The target was the C-terminal domain-containing protein of the CgmR-like TetR transcriptional regulator group, from Corynebacterium: MPRKSKRDDILRTAYAIVASDPGGIEAVTYDRLATETDLSKSGLLYHFPSRHALLVGLHEYTAAVWEDKVRAHAGGKDADALTPRERYRAMLVTMSEHEPLAELMVTLHSRTHPDFSRPWLEVEDRWLPRSDDTATDPNLLAASVLASGLWVHDHIYARPLAEGNRAVVVEKLLELIE

The starting design was a 68-residue minibinder: MISLSELKKKVKGFKDTGKFLSFDALGLVNQFMALSIKIIESPNPEDREDIAEIFKDLEKVLRENKKR

Folding the sequences together gives this model.
């Protein structure tokens, strides 16, 4: 993903607003982005002609950033250069990492419109087990479900996992797919 | 399975009162995900609006839960 485009700068700022502002997704407005960037409202509208387009862009950006993380855990390789086992391992390790609450919020928001979910489904389609894979490998299915739980755990439970216990859970998940 | 109307009322109630446990928050996430999967491809725009409204309240519940 290009890191220096004005479009990417706007979207990075939008994600930072989601992460820091108690209003969350609702705080991502043209007025707020004009305050936080060096662009005018008309400059912002040139890149994102509507709030819907801005939110689609936010999901495209965040899904791409997340896919970069998965790729990094796969030695920098794209999904199509990997075996299914290698793809699943990279995904499980990435899902096992601590992520900010903003990532959970964006994930849940993606379920509010098919245009928002599409970039995430495309990433899932490249990396996650297909139904045929899980139908013949219950350990893969279990690992996938448990990694999702691990990803959300510290954002939901009042008593987060103790340091070190997260690593133990990750080892168990990786054993399921070995 | 909880209905959209029931989930909307439940999430709004937790948001408005602040009276919920972390386990309740996990339950809301699970119910939201299950319903949103079934209706995201729906041609019914009212259902999409309802799920978006539920998300707004759910976000507030989850941020309040994180503060505890």
């Amino acid at each position: 993903m290009p890191r220096k485009s004005k479009r990417d700068d706007i979207l990075r700022t939008a994600y930072a607003i989601v992460a820091s502002d108690p209003g969350g997704i609702e705080a991502v407005t043209y007025d707020r982005l004009a305050t936080e960037t060096d662009l005018s409202k008309s400059g912002l509208l040139y890149h994102f002609p509507s709030r819907h387009a801005l939110l689609v862009g936010l999901h495209e950006y965040t899904a791409a950033v997340w896919e970069d993380k998965v790729r990094a855990h796969a030695g920098g390789k794209d999904a199509d250069a990997l075996t299914p086992r290698e793809r699943y391992r990279a995904m499980l390790v990435t899902m096992s990492e601590h992520e900010p609450l903003a990532e959970l919020m964006v994930t849940l928001h993606s379920r509010t419109h098919p245009d928002f979910s599409r970039p995430w489904l495309e990433v899932e389609d490249r990396w996650l087990p297909r139904s045929d894979d899980t139908a013949t490998d219950p350990n893969l299915l279990a690992a996938s479900v448990l990694a999702s739980g691990l990803w959300v755990h510290d954002h939901i439970y009042a008593r987060p996992l103790a340091e070190g216990n997260r690593a133990v859970v990750v080892e168990k998940l990786l054993e399921l797919i070995e | 399975m909880i209905s959209l109307s029931e989930l909307k009322k439940k999430v709004k109630g937790f948001k408005d009162t602040g009276k919920f446990l972390s386990f309740d928050a996990l339950g809301l996430v699970n119910q939201f995900m299950a319903l949103s999967i079934k209706i995201i491809e729906s041609p019914n725009p009212e259902d999409r609006e309802d799920i978006a409204e539920i998300f707004k309240d759910l976000e507030k519940v989850l941020r309040e839960n994180k503060k505890r």

The site centered on the target's helical stretch from L101 to T112, flanked by V18 to E26, H113 to S117, and W151 to A158. The binder met this surface mainly with its second and third helices. Every structure and outcome here was computed, and nothing was measured in a lab.

## Mutant 1: F32D, F55E

Two binder phenylalanines became acids. F32, in helix 2, had rested on the target's L108 and R111, and F55, in helix 3, on its I25, L108, H109 and T112. Predicted affinity was far lower than for the start, which remained the incumbent. No reliable binding pose emerged, probably because burying charges against the greasy L108 is costly.

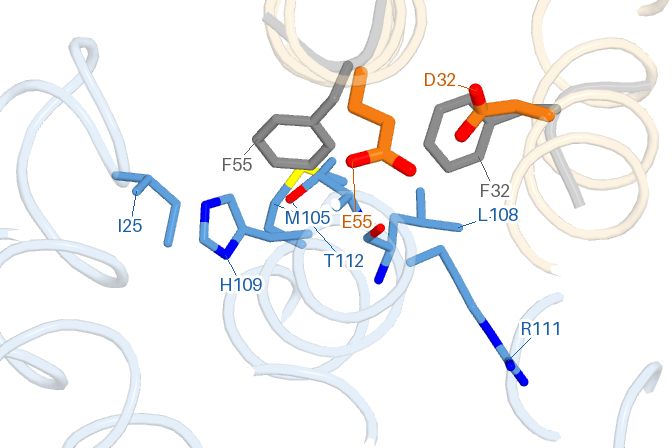
F55E and F32D, overlaid on the earlier pose near target L108, R111 and T112, with old side chains gray, new ones orange and target residues blue. Here and below, any dashes link polar atoms that lie close in one sampled model; the text follows the consensus of the predictions, so the two can differ.

## Mutant 2: F55D, E59D

Aspartate replaced both F55 and, one turn along helix 3, E59, which had touched the target's M105. This mutant was predicted to bind far worse and could not be placed with confidence. Short acids presumably made poor cover for a largely nonpolar patch.

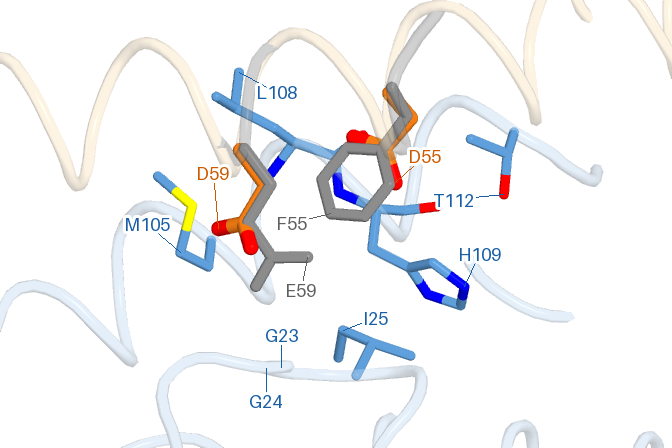
F55D and E59D, overlaid on the earlier pose near target I25, M105 and L108.

## Mutant 3: F32M, K66I

F32 traded its ring for a flexible methionine. K66, which had touched the target's L101 and hydrogen-bonded to its D154 backbone, became isoleucine. The pair was expected to reduce affinity sharply. The pose was uncertain, so contacts could not show which swap mattered.

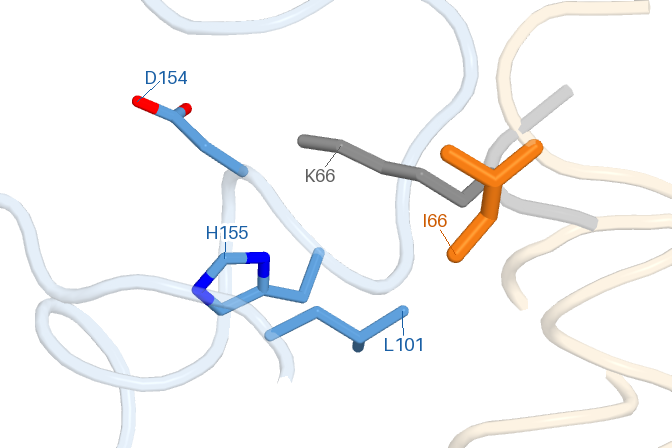
K66I, overlaid on the earlier pose near target L101, D154 and H155.

## Mutant 4: V29I

In helix 2, V29 had only grazed the target's L108 and I156, and isoleucine added one carbon. Predicted affinity was essentially unchanged, and the swap was not kept. I29 did pack against both residues, suggesting there was room to fill but little reward for filling it.

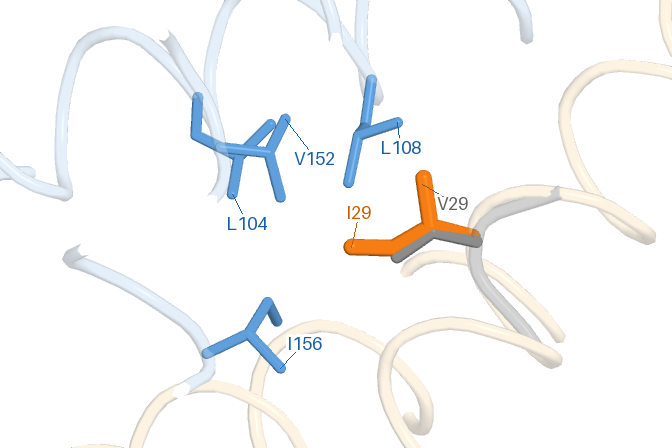
V29I beside target L104, L108, V152 and I156.

## Mutant 5: S22F, I40Y, N65F

Three binder positions turned aromatic. S22 had touched the target's Y157 and hydrogen-bonded to its I156 and A158 backbone, while N65 also bonded to the I156 backbone. The loop residue I40 had lain against target R111, H113, P114 and S117. The result was a poorer predicted binder with no dependable pose. Phenylalanine cannot make those side-chain hydrogen bonds, which may have contributed.

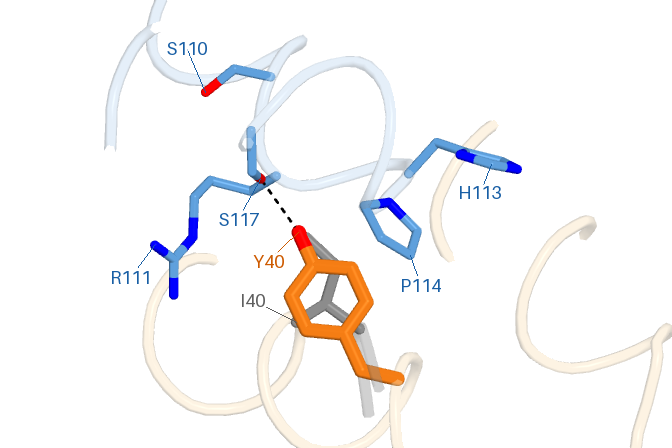
I40Y beside target R111, H113, P114 and S117.

## Mutant 6: I40K, K66W

Lysine replaced I40 by the target's P114, and tryptophan replaced K66 by its L101 and D154. The mutant was predicted to bind about as well as the incumbent, which stayed. K40 merely brushed target L121, whereas W66 packed against P100, L101 and H155. The binder's V29, E59 and R63 also picked up contacts with target L108, G24 and P22, respectively. These gains may have offset the loss at the loop.

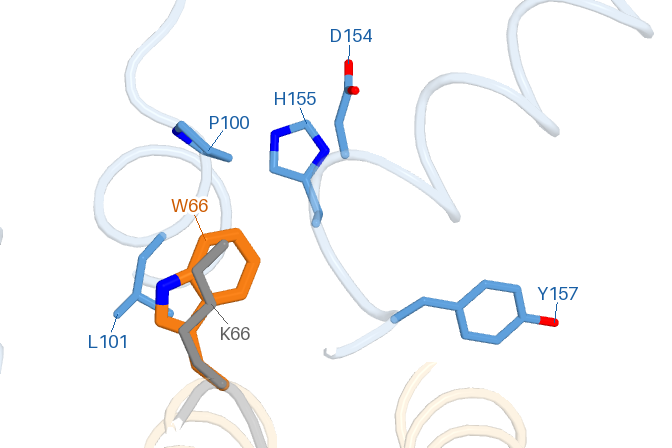
K66W beside target P100, L101, D154 and H155.

## Mutant 7: F55S

This lone swap put a small polar serine where the F55 ring had spanned the target's I25, L108, H109 and T112. Predicted affinity was lower, and the binder's placement became doubtful. With nothing else changed, the loss belonged to position 55, most likely through missing nonpolar bulk.

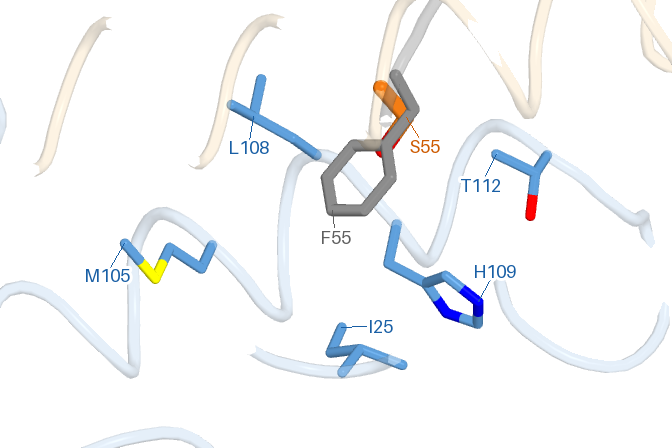
F55S beside target I25, L108, H109 and T112.

## Mutant 8: E41P, F55T, N65S

Proline replaced the loop's E41, which had scarcely reached target P114. Threonine took the place of F55 against target L108 and its neighbors, and serine that of N65 at the I156 backbone. Together they gave a much poorer predicted binder, without a trustworthy pose. Losing the ring probably hurt again, though a stiffened loop or shortened hydrogen-bond partner could have added to it.

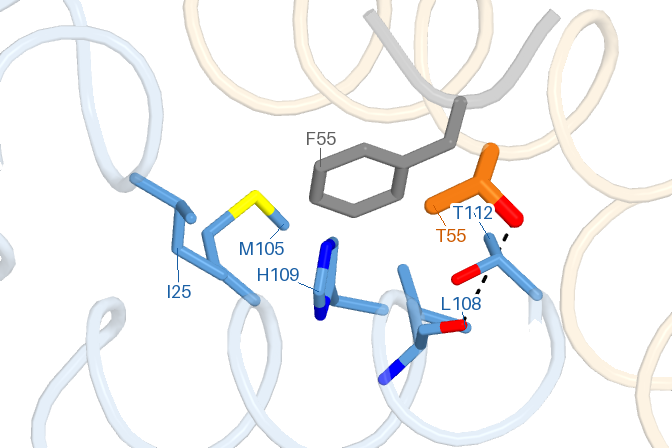
F55T beside target I25, L108, H109 and T112.

## Mutant 9: S22V

In helix 2, S22 had hydrogen-bonded to the target's backbone at I156 and A158. Swapping it alone for valine was expected to reduce affinity. The model found no convincing pose. Valine is branched and lacks a hydroxyl, so this exposed backbone seemed to prefer a small polar partner.

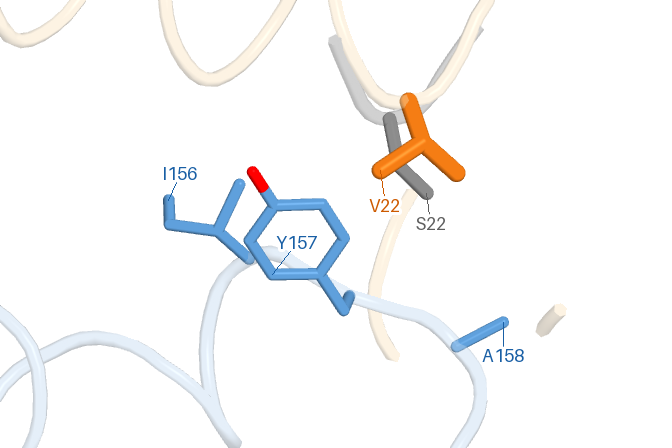
S22V beside target I156, Y157 and A158.

## Mutant 10: F32L, R63E, N65V

Leucine replaced F32 against target L108 and R111. R63 and N65, which had hydrogen-bonded to the target's backbone at V18 and I156, became glutamate and valine. Predicted affinity was much lower, and the new contacts could not be read reliably. Neither glutamate nor valine normally donates a side-chain hydrogen bond, a plausible cost alongside the lost ring.

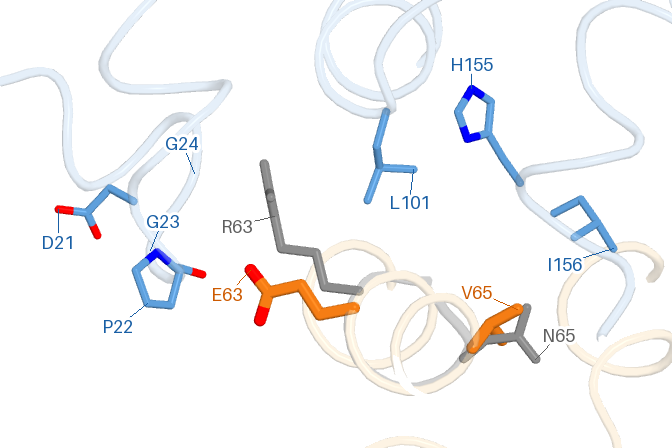
R63E and N65V, overlaid on the earlier pose near target P22, L101 and I156.

## Mutant 11: I37A, I40L, I51L

Three binder isoleucines changed. I37 in helix 2 had skimmed target R111, I40 had met R111, H113, P114 and S117, and I51 in helix 3 had leaned on T112. This mutant was predicted to bind far better and became the incumbent.

A37 and L51 kept their predecessors' partners, and L40 kept all but S117, so the contacts did not explain the gain. Alanine and leucine suit helices better than the beta-branched isoleucine, and may have steadied the binder's fold.

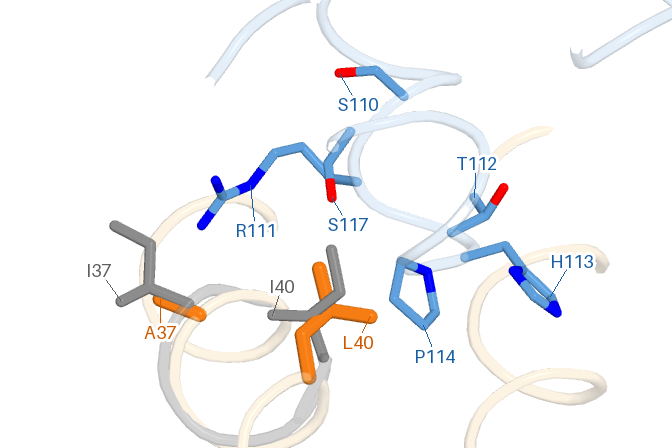
I40L and I37A beside target R111, H113, P114 and S117.

## Mutant 12: S22I, L40H

In the new incumbent, S22 touched target Y157 and bonded to the A158 backbone, while L40 sat against R111, H113 and P114. Changing them to isoleucine and histidine was expected to reduce affinity greatly. I22 only packed against A158, and H40 found no lasting contact. The binder's L26 also lost target V152, and its K66 switched hydrogen-bond partners from the D154 backbone to H155. Two separate anchors had apparently loosened together.

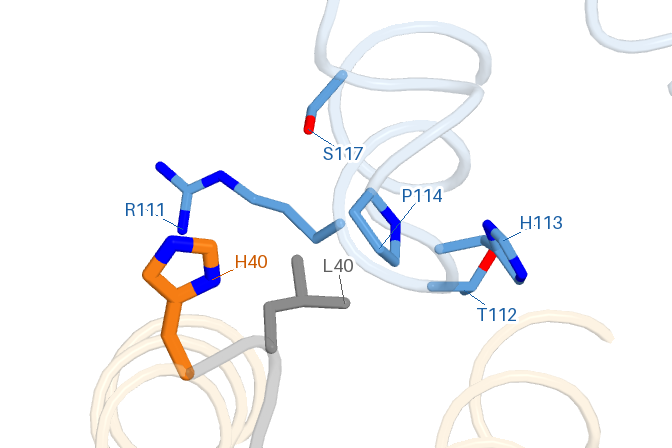
L40H beside target R111, H113 and P114.

## Mutant 13: V29I, L40P, E59Q

V29, in light contact with target L108 and I156, again became isoleucine. Proline replaced L40 beside target P114, and glutamine removed the charge of E59 beside M105. Predicted affinity fell steeply, with no well-defined pose. V29I had been neutral in the starting design, so suspicion fell on the other two, perhaps a loop distorted by proline.

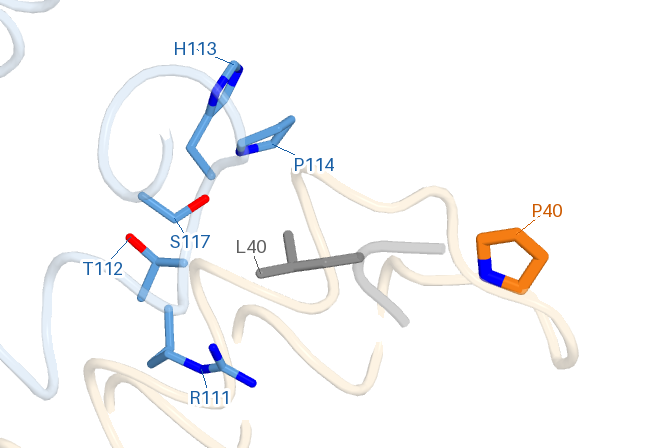
L40P, overlaid on the earlier pose near target R111, H113 and P114.

## Mutant 14: L58V, E59R

In helix 3, L58 had just reached target L108 and shrank to valine, while E59, against target M105, reversed its charge. This was a far poorer predicted binder, and its position on the target was unresolved. Valine's weaker helix preference or arginine's bulk and charge could have been responsible.

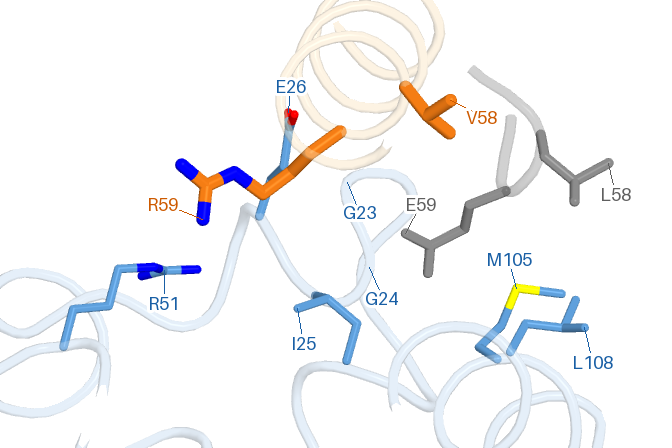
E59R and L58V, overlaid on the earlier pose near target G24, M105 and L108.

## Mutant 15: L40I

L40, lying against target R111, H113 and P114, returned to isoleucine. Predicted affinity was higher, making this the incumbent. I40 touched the same three residues, so a subtler difference in shape may have been at work. The reversal also implied that the gain in mutant 11 came from I37A, I51L or both, which were retained.

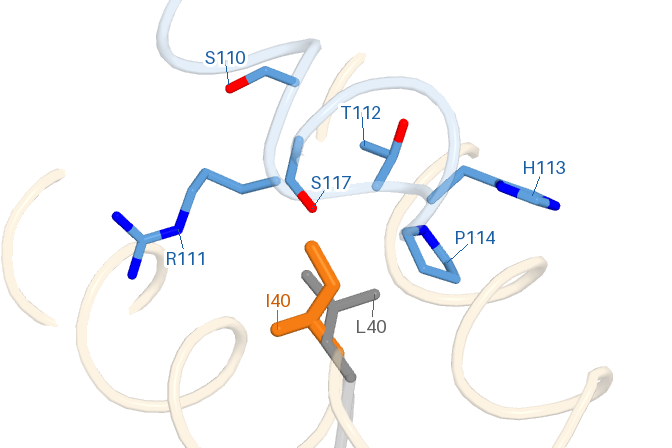
L40I beside target R111, H113 and P114.

## Mutant 16: F32Y, F55M

F32, against target L108 and R111, gained a hydroxyl. Methionine replaced F55, which by now touched target I25, M105, L108, H109 and T112. The mutant was predicted to bind much worse.

Y32 kept its partners and added a hydrogen bond to the L108 backbone, while M55 lost I25. The binder's R63 also gained target P22 and L101. The added contacts may not have repaid the loss of a rigid ring or the cost of burying a hydroxyl.

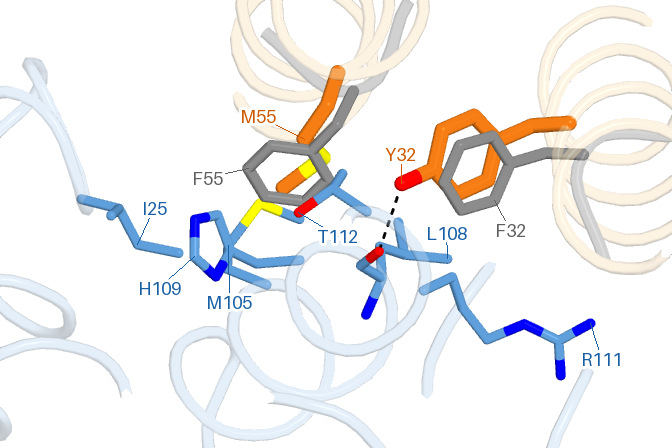
F55M and F32Y beside target I25, M105, L108 and R111.

## Mutant 17: L21T, E41N

Two binder loop residues, neither in steady contact with the target, became threonine and asparagine. The swaps were expected to enhance affinity, and both were carried forward. T21 still had no stable partner, and N41 only brushed target P114.

Elsewhere, the binder's S36 gained a hydrogen bond to the target's R111 backbone, while the binder's M33 backbone lost its bond to R111. Binder I40 and R63 reached target T112 and L101, respectively. The benefit was probably indirect, through loops that let the helices settle differently.

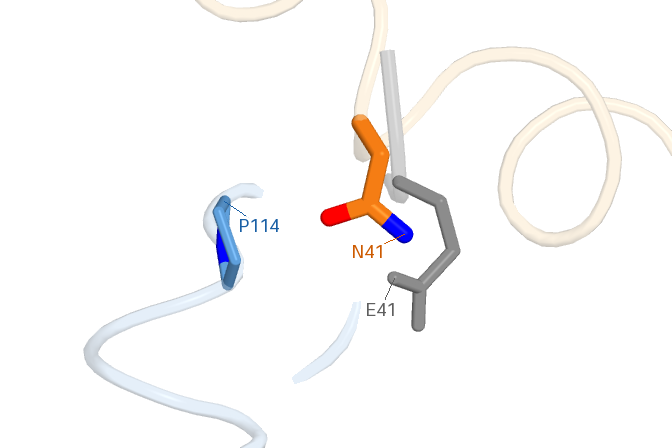
E41N beside target P114.

## Mutant 18: L26Y, L62I

Tyrosine replaced L26 against target V152 and I156, and isoleucine replaced L62 against target M105. Predicted affinity held about level, so the incumbent stayed. Both new residues kept the same partners, suggesting that these positions tolerated some variety in shape.

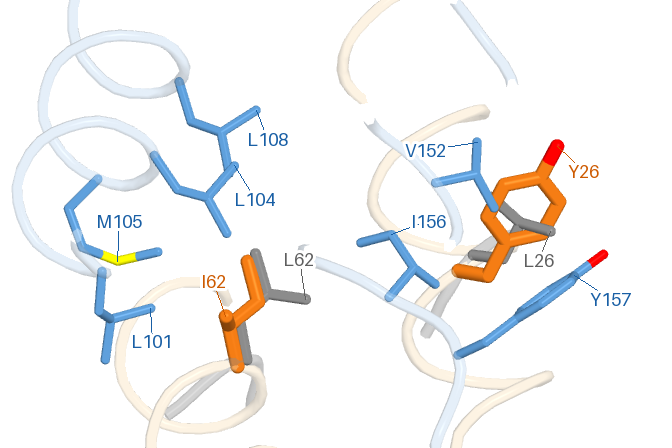
L62I and L26Y beside target M105, V152 and I156.

## What the target wanted

The best design was mutant 17: MISLSELKKKVKGFKDTGKFTSFDALGLVNQFMALSAKIINSPNPEDREDLAEIFKDLEKVLRENKKR

It carried L21T, I37A, E41N and I51L, had a confidently modelled interface, and was predicted to bind far better than the start.

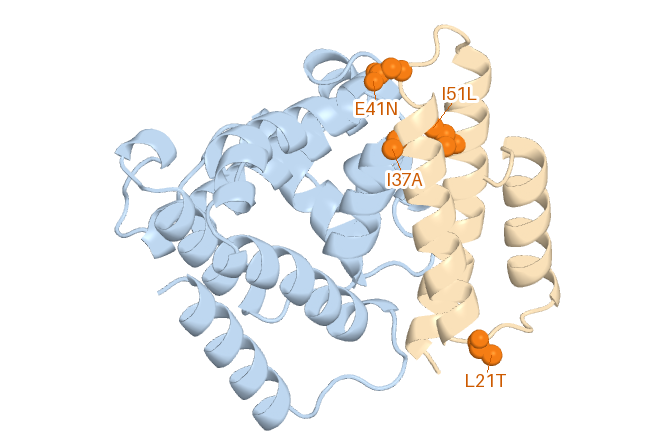
The final complex, with the target pale blue, the binder pale orange and side chains that differ from the start as orange spheres.

The predictions favored phenylalanines at binder positions 32 and 55, covering the target's helix around L108. Every mutant that replaced either fared worse, although only F55 was changed alone. Around this core, binder L26, M33, L51 and L62 supplied nonpolar packing, K56 formed a salt bridge with target E26, and isoleucine was preferred to leucine at position 40.

At the edges, the favored designs kept hydrogen-bond donors facing the target's backbone: most clearly the small S22, and less certainly R63 and N65. They also paired helix-friendly A37 and L51 with small polar loop residues at 21 and 41, though none of these was tested singly.

The predictions argued against small or charged residues in the aromatic core and greasy ones at position 22. On the weaker evidence of combined swaps, they also discouraged replacing E59 or putting proline or histidine at position 40.